User: The target is an immunoglobulin I-set domain-containing protein from Strongyloidea: MPAPVIYGEPKIRSTENGSVFLEVVVTGADPTKTKWMLQGKELEQNECYIFSHSDEGGNRKKLTCEIKDFDKPLAGEYKAVFYSADGENSATFNVTAGSKVFSIA

The starting design is a 77-residue minibinder: GETYNATIDPPQSATKDGRTFHQRLDSFTKNGEPTALLNLTITDADGTETERTLRLDDGEASVEVDDDDEKTLTLLD

Modelled complex:
């Protein structure tokens, strides 16, 4: 089985209530074997990190890591590592906490 | 593997004309082009919530909150 291939462009998105979502669509991956890492250290699913996957049609899987209550302490280099039977690939998400402010008129 | 970069600003709220605006900005580069998406929830005085995702254009985004009532959100320097 060849290494998984990234389909389209990965997304980093947030909600106004605190979560950040890291999303990547891959072909040819076993989504149950996905590892999520921060700064080179493997993350475990807990109250801060929720891992999920869904079918996108064809041989495509969407791999998602939700980061709850994202702020500066959770900023950093995140990596999804995904596997086929004989190969691996990865997507790196560099997530920075900003400080921009708005006015409303 | 591939690398993707984004800046996620902290959530903010502000009140204008009896409405509360909750916003959060996501900034990233797509195909070499900077992109900024403003995630917005507007709570009316009666508690009704409306959700929008707006693309910033030249540091601004606008939303119609009622008939003939448009609010502009502008990045501060």

Where does it sit?

Model: Binder strand 1 pairs with target residues S90 to G98, and strand 7 with the target's tail, V101 to A105. Strands 3 and 4 reach target S14 to E16. All structures and binding outcomes here are computed estimates, not measurements.

User: Each trial changes the best binder so far, the parent. Is Q12I+L76A predicted to bind weaker than the starting design, or stronger?

Model: Weaker, the prediction says. In the parent, binder Q12 in strand 2 hydrogen-bonds to the backbone of target K100 and F102, while loop residue L76 lies against target V101 to S103. Isoleucine has no polar side chain and alanine offers little surface, so either could hurt. The variant cannot be placed reliably, leaving its contacts unknown.

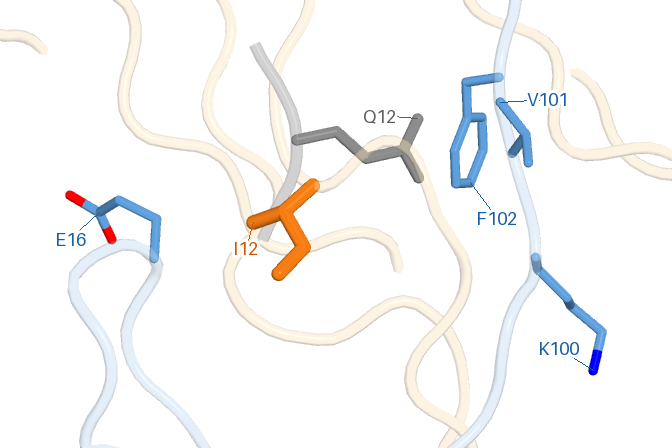
Q12I, overlaid on the parent's pose near target K100, V101 and F102, with the old side chain gray, the new one orange and target residues blue. These views use one predicted model apiece and draw its polar contacts as dashes; the text counts only contacts that most of the models share.

User: After S27R+L73F, how well is it expected to bind?

Model: Better than before, by prediction, so this becomes the parent. In binder strand 7, L73 touches target I104, whereas F73 also reaches target F102, plausibly covering more of this hydrophobic patch. In strand 3, R27 meets target K100, where serine has no lasting contact. Neither change is tested alone.

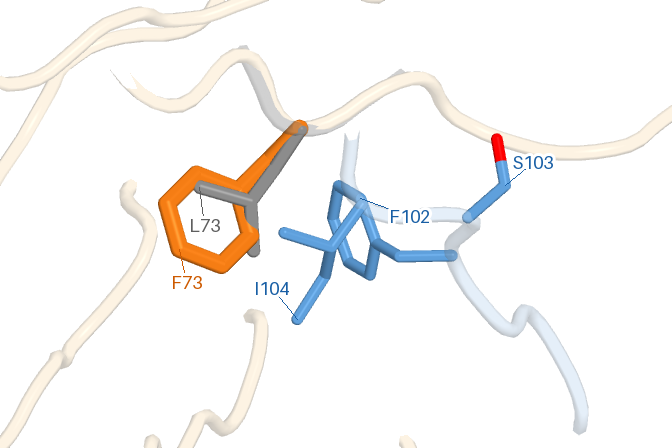
L73F beside target F102, S103 and I104.

User: Which is predicted to bind more tightly, P10R+Q23M or the parent?

Model: The variant is predicted to, and both changes carry forward. The binder's loop proline touches target S99; R10 instead forms a salt bridge with target D71 and a backbone hydrogen bond with G98. In binder strand 3, Q23 only grazes the target, while nonpolar M23 settles against target F102 and I104. Either change could supply the gain.

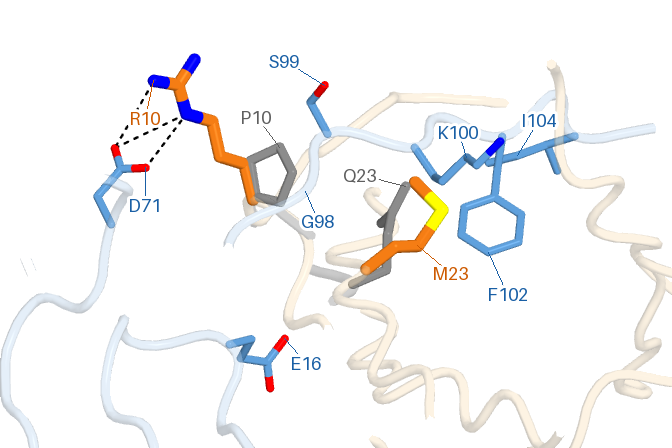
P10R+Q23M with target D71, G98, S99, F102 and I104.

User: Is E2A modelled as a stronger binder?

Model: Yes, it is predicted stronger and joins the parent. This strand 1 position keeps its backbone bonds to target S90 and T92 and loses its contact with target I6. That doesn't explain the gain, though it suggests the glutamate side chain is dispensable.

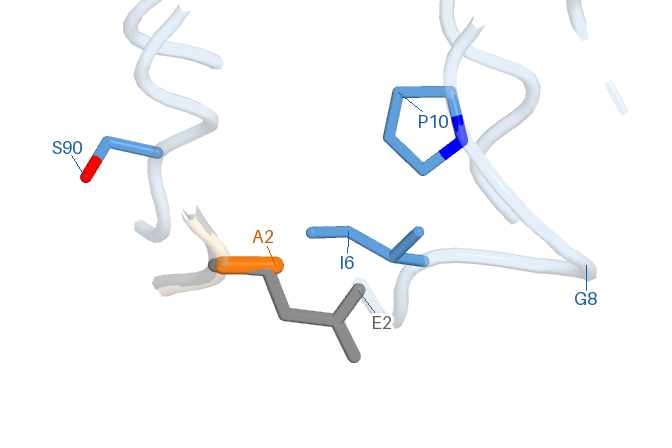
E2A near target I6, P10 and S90.

User: Would ordering A36S+L75E be expected to give me a better binder?

Model: No, a far worse one is predicted. Binder position 36, in strand 4, makes no lasting target contact either way. In strand 7, L75 rests against target K100 and F102. E75 keeps both contacts and adds a salt bridge to that lysine, but binder M23 and F73 lose target F102. A charge may disturb this hydrophobic cluster.

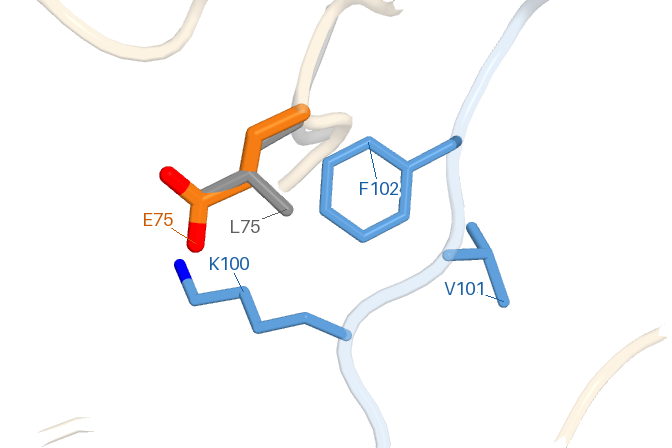
L75E beside target K100, V101 and F102.

User: Is Q12R+L75E expected to bind weaker than the parent, or stronger?

Model: Weaker, by prediction. Binder R12 trades glutamine's contacts with target V101 and F102 for a hydrogen bond to the target's S99 backbone. Binder E75 touches target F102 but no longer K100, and binder F73 again loses that ring. Both changes could contribute.

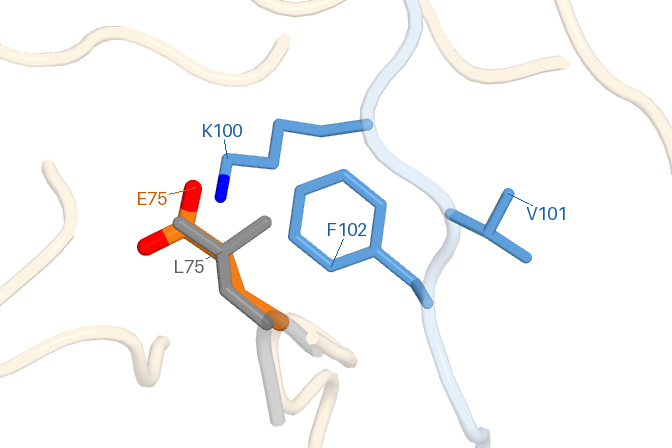
L75E with target K100, V101 and F102.

User: How well is it predicted to bind after K71Y?

Model: Probably about as well as before, so the parent stays. Lysine and tyrosine at this strand 7 position both lean on target I104, and the ring seems to offer no advantage over lysine's long carbon chain.

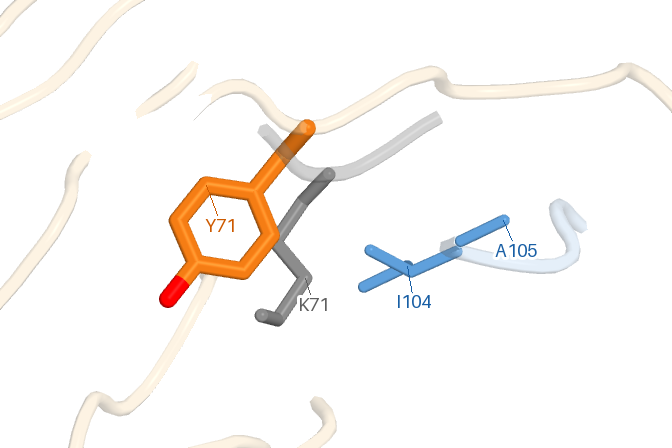
K71Y near target I104 and A105.

User: Compare T43H+L75E with the parent. Which is expected to bind more tightly?

Model: The parent, by a large predicted margin. Neither residue at binder position 43, in strand 4, holds a target contact. Binder E75 still touches target K100 and F102, but binder M23 and F73 lose target F102. Three losses with different partners implicate L75E, though it is never isolated.

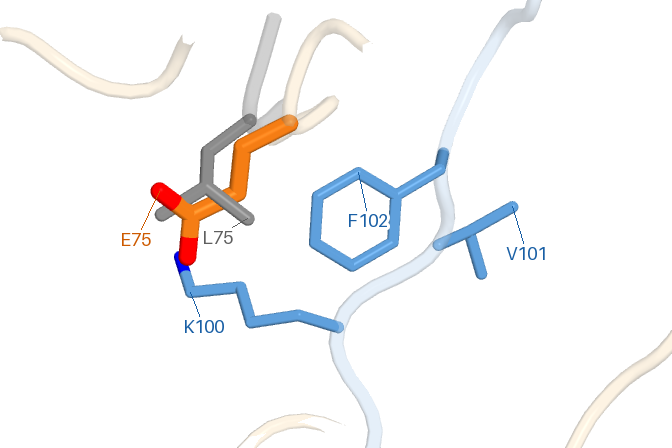
L75E next to target K100, V101 and F102.

User: Is D26L computed to be a stronger binder?

Model: No, it is predicted weaker. Binder D26, in strand 3, hydrogen-bonds to the side chain and backbone of target S14. Leucine can do neither and only brushes target I12 to S14. Binder T41 also loses its bond to target E16. This spot appears to need a polar partner.

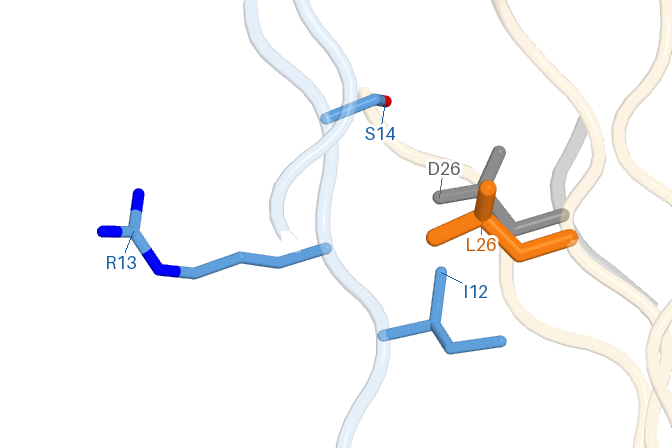
D26L near target I12, R13 and S14.

User: Going by the predictions, would R10M+L76F be a better binder to order?

Model: No, it is expected to be much worse. Binder M10 keeps the backbone bond to target G98 and touches target D71, but cannot form the salt bridge. Binder F76 retains leucine's contacts with target V101 to S103. The lost charge pair is the visible suspect, although the bulkier ring may also cost something.

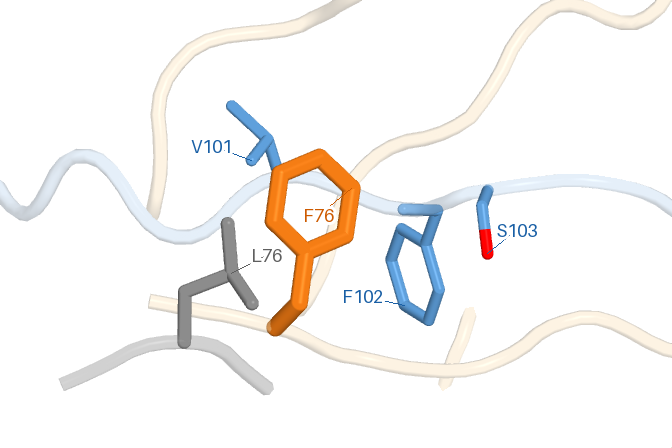
L76F beside target V101, F102 and S103.

User: Is I8G+Q12F predicted to bind weaker or stronger?

Model: Much weaker, by prediction, and no dependable bound structure emerges. In the parent, I8 in strand 1 nestles against target I12, V20 and F70. Glycine removes that hydrophobic anchor and may loosen the strand. Phenylalanine at binder position 12 also cannot make glutamine's hydrogen bond to target F102, so the cause may be shared.

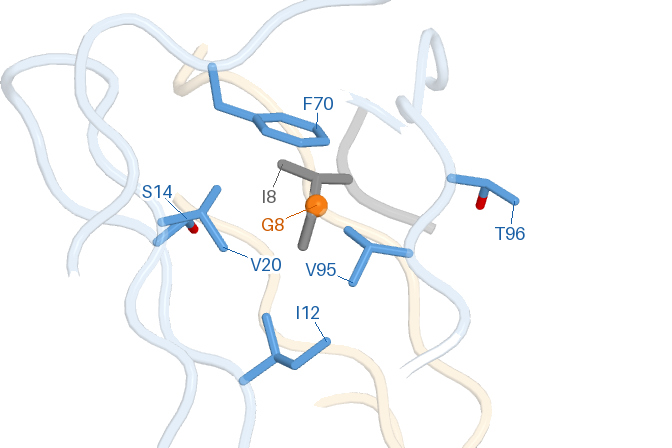
I8G near target I12, V20 and F70.

User: After F21L+T74V, how well is it expected to bind?

Model: Probably far less well. Binder L21, in strand 3, still touches target I104, and V74, in strand 7, keeps the backbone pairing with target S103. Binder K71 loses target I104. A smaller residue at 21 might cover that isoleucine less well, but the contacts hardly account for so large a drop.

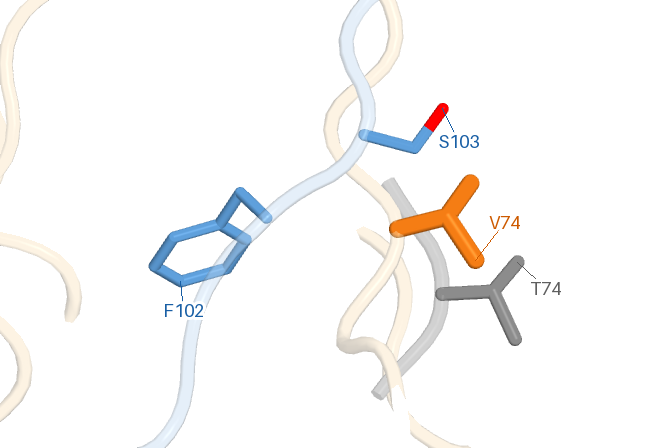
T74V beside target F102 and S103.

User: Which is predicted to bind more tightly, T74N or the parent?

Model: Neither; they look equivalent in the predictions, and T74 stays. Both residues pair with target S103 through the backbone, which may explain the tolerance. Both are also polar, so this does not clear valine in the previous trial.

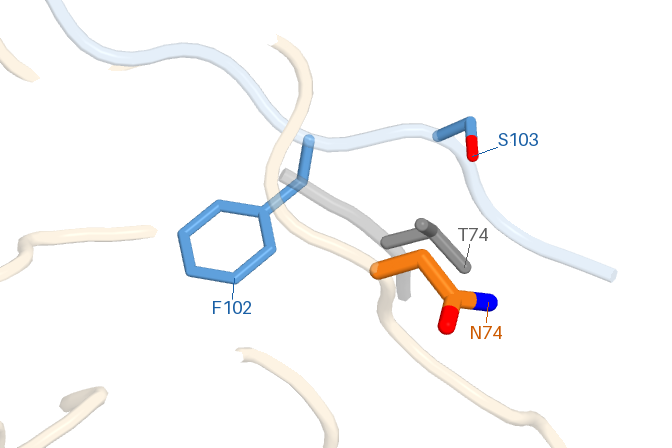
T74N beside target F102 and S103.

User: Is R24Q expected to be a stronger binder?

Model: No, it is modelled as weaker. Binder R24, in strand 3, hydrogen-bonds to target S14 and lies along T15 and E16. Q24 merely touches that serine. Arginine's reach, and perhaps its positive charge near the glutamate, seem to suit this edge.

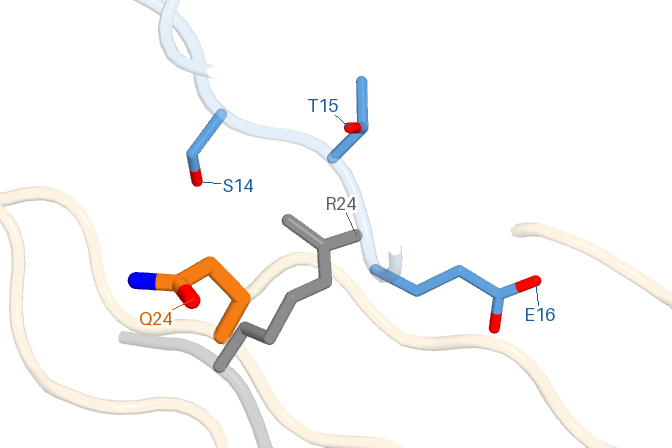
R24Q near target S14, T15 and E16.

User: Would ordering Y4F+R27D be predicted to give me a better binder?

Model: No, the prediction is far worse. In binder strand 1, F4 keeps tyrosine's backbone pairing and contact with target P10, and adds target E9. Binder D27 replaces a like-charge contact with a salt bridge to target K100. That sounds favorable, so the contacts don't explain the loss, and neither change can be singled out.

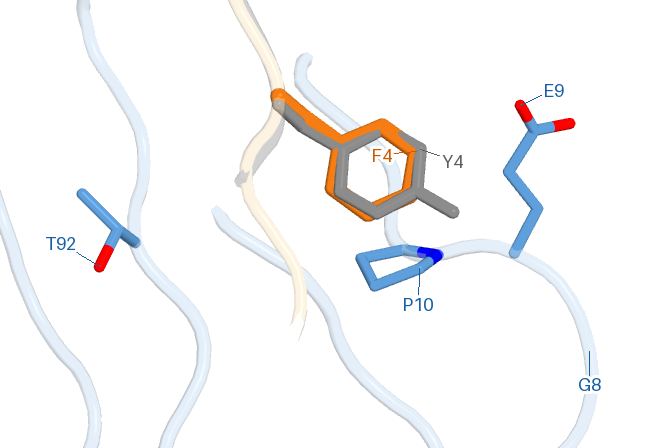
Y4F near target E9, P10 and T92.

User: Is D9E expected to bind weaker than the parent, or stronger?

Model: Weaker, the prediction suggests. At the end of binder strand 1, both acids touch target G98 and K100 and hydrogen-bond to the backbone of target S99 and K100. The contacts don't distinguish them; perhaps shorter aspartate holds that geometry with less strain or lost flexibility.

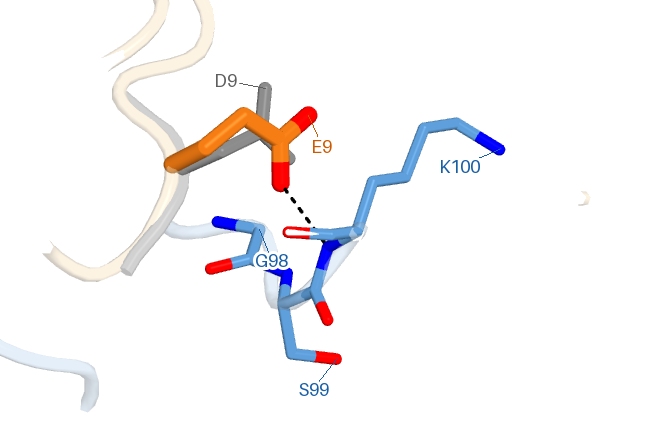
D9E beside target G98, S99 and K100.

User: How well is it expected to bind after L38I+K71L?

Model: Far less well, according to the prediction. Binder I38, in strand 4, still touches target F102, and L71 still touches target I104, but binder M23 and F73 lose target F102. Isoleucine's branching near the backbone may rearrange the cluster. Position 71 tolerates tyrosine, which hints at L38I without clearing K71L.

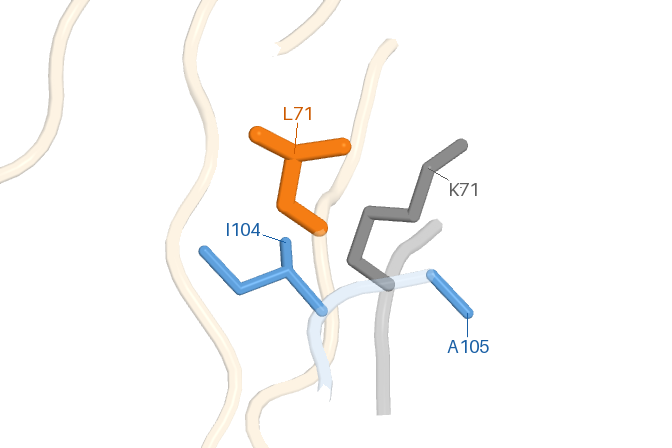
K71L near target I104 and A105.

User: Which design is best overall?

Model: The one carrying E2A+P10R+Q23M+S27R+L73F. It is predicted to bind far better than the start, with a confidently modelled interface.

Its sequence is: GATYNATIDRPQSATKDGRTFHMRLDRFTKNGEPTALLNLTITDADGTETERTLRLDDGEASVEVDDDDEKTFTLLD

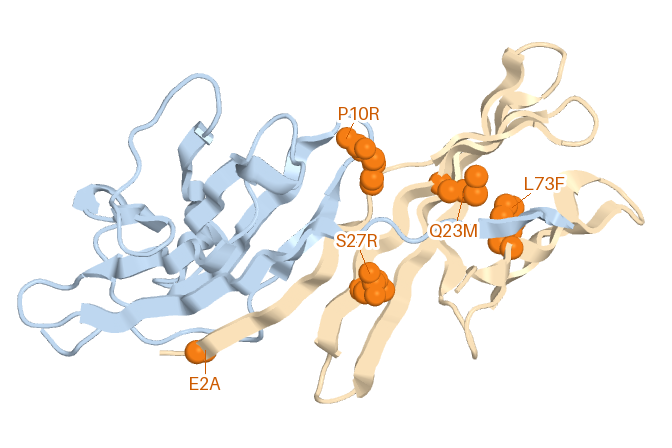
The final complex, with the target pale blue, the binder pale orange and side chains that differ from the start as orange spheres.

User: So what does this target want from a binder?

Model: The predictions favor backbone pairing through binder strands 1 and 7, with hydrophobic I8 against target I12, V20 and F70. They also favor a nonpolar cluster around target F102 and I104, built from binder F21, M23, L38, F73, L75 and L76. That evidence comes from paired changes, so individual contributions remain uncertain.

At the polar contacts, single changes support long, basic R24 and acidic D26 at target S14, and short, acidic D9 at the target's S99–K100 backbone. Paired changes suggest keeping binder R10 opposite target D71 and Q12 at the target's F102 backbone. Alanine is preferred to glutamate at binder position 2, while 71 accepts tyrosine and 74 asparagine.

The predictions argue against stripping hydrogen-bonding side chains from target S14 or disturbing the cluster around target F102. They also discourage adding acids just to pair with target K100: variants that gain that salt bridge from binder position 27 or 75 are predicted to bind far worse.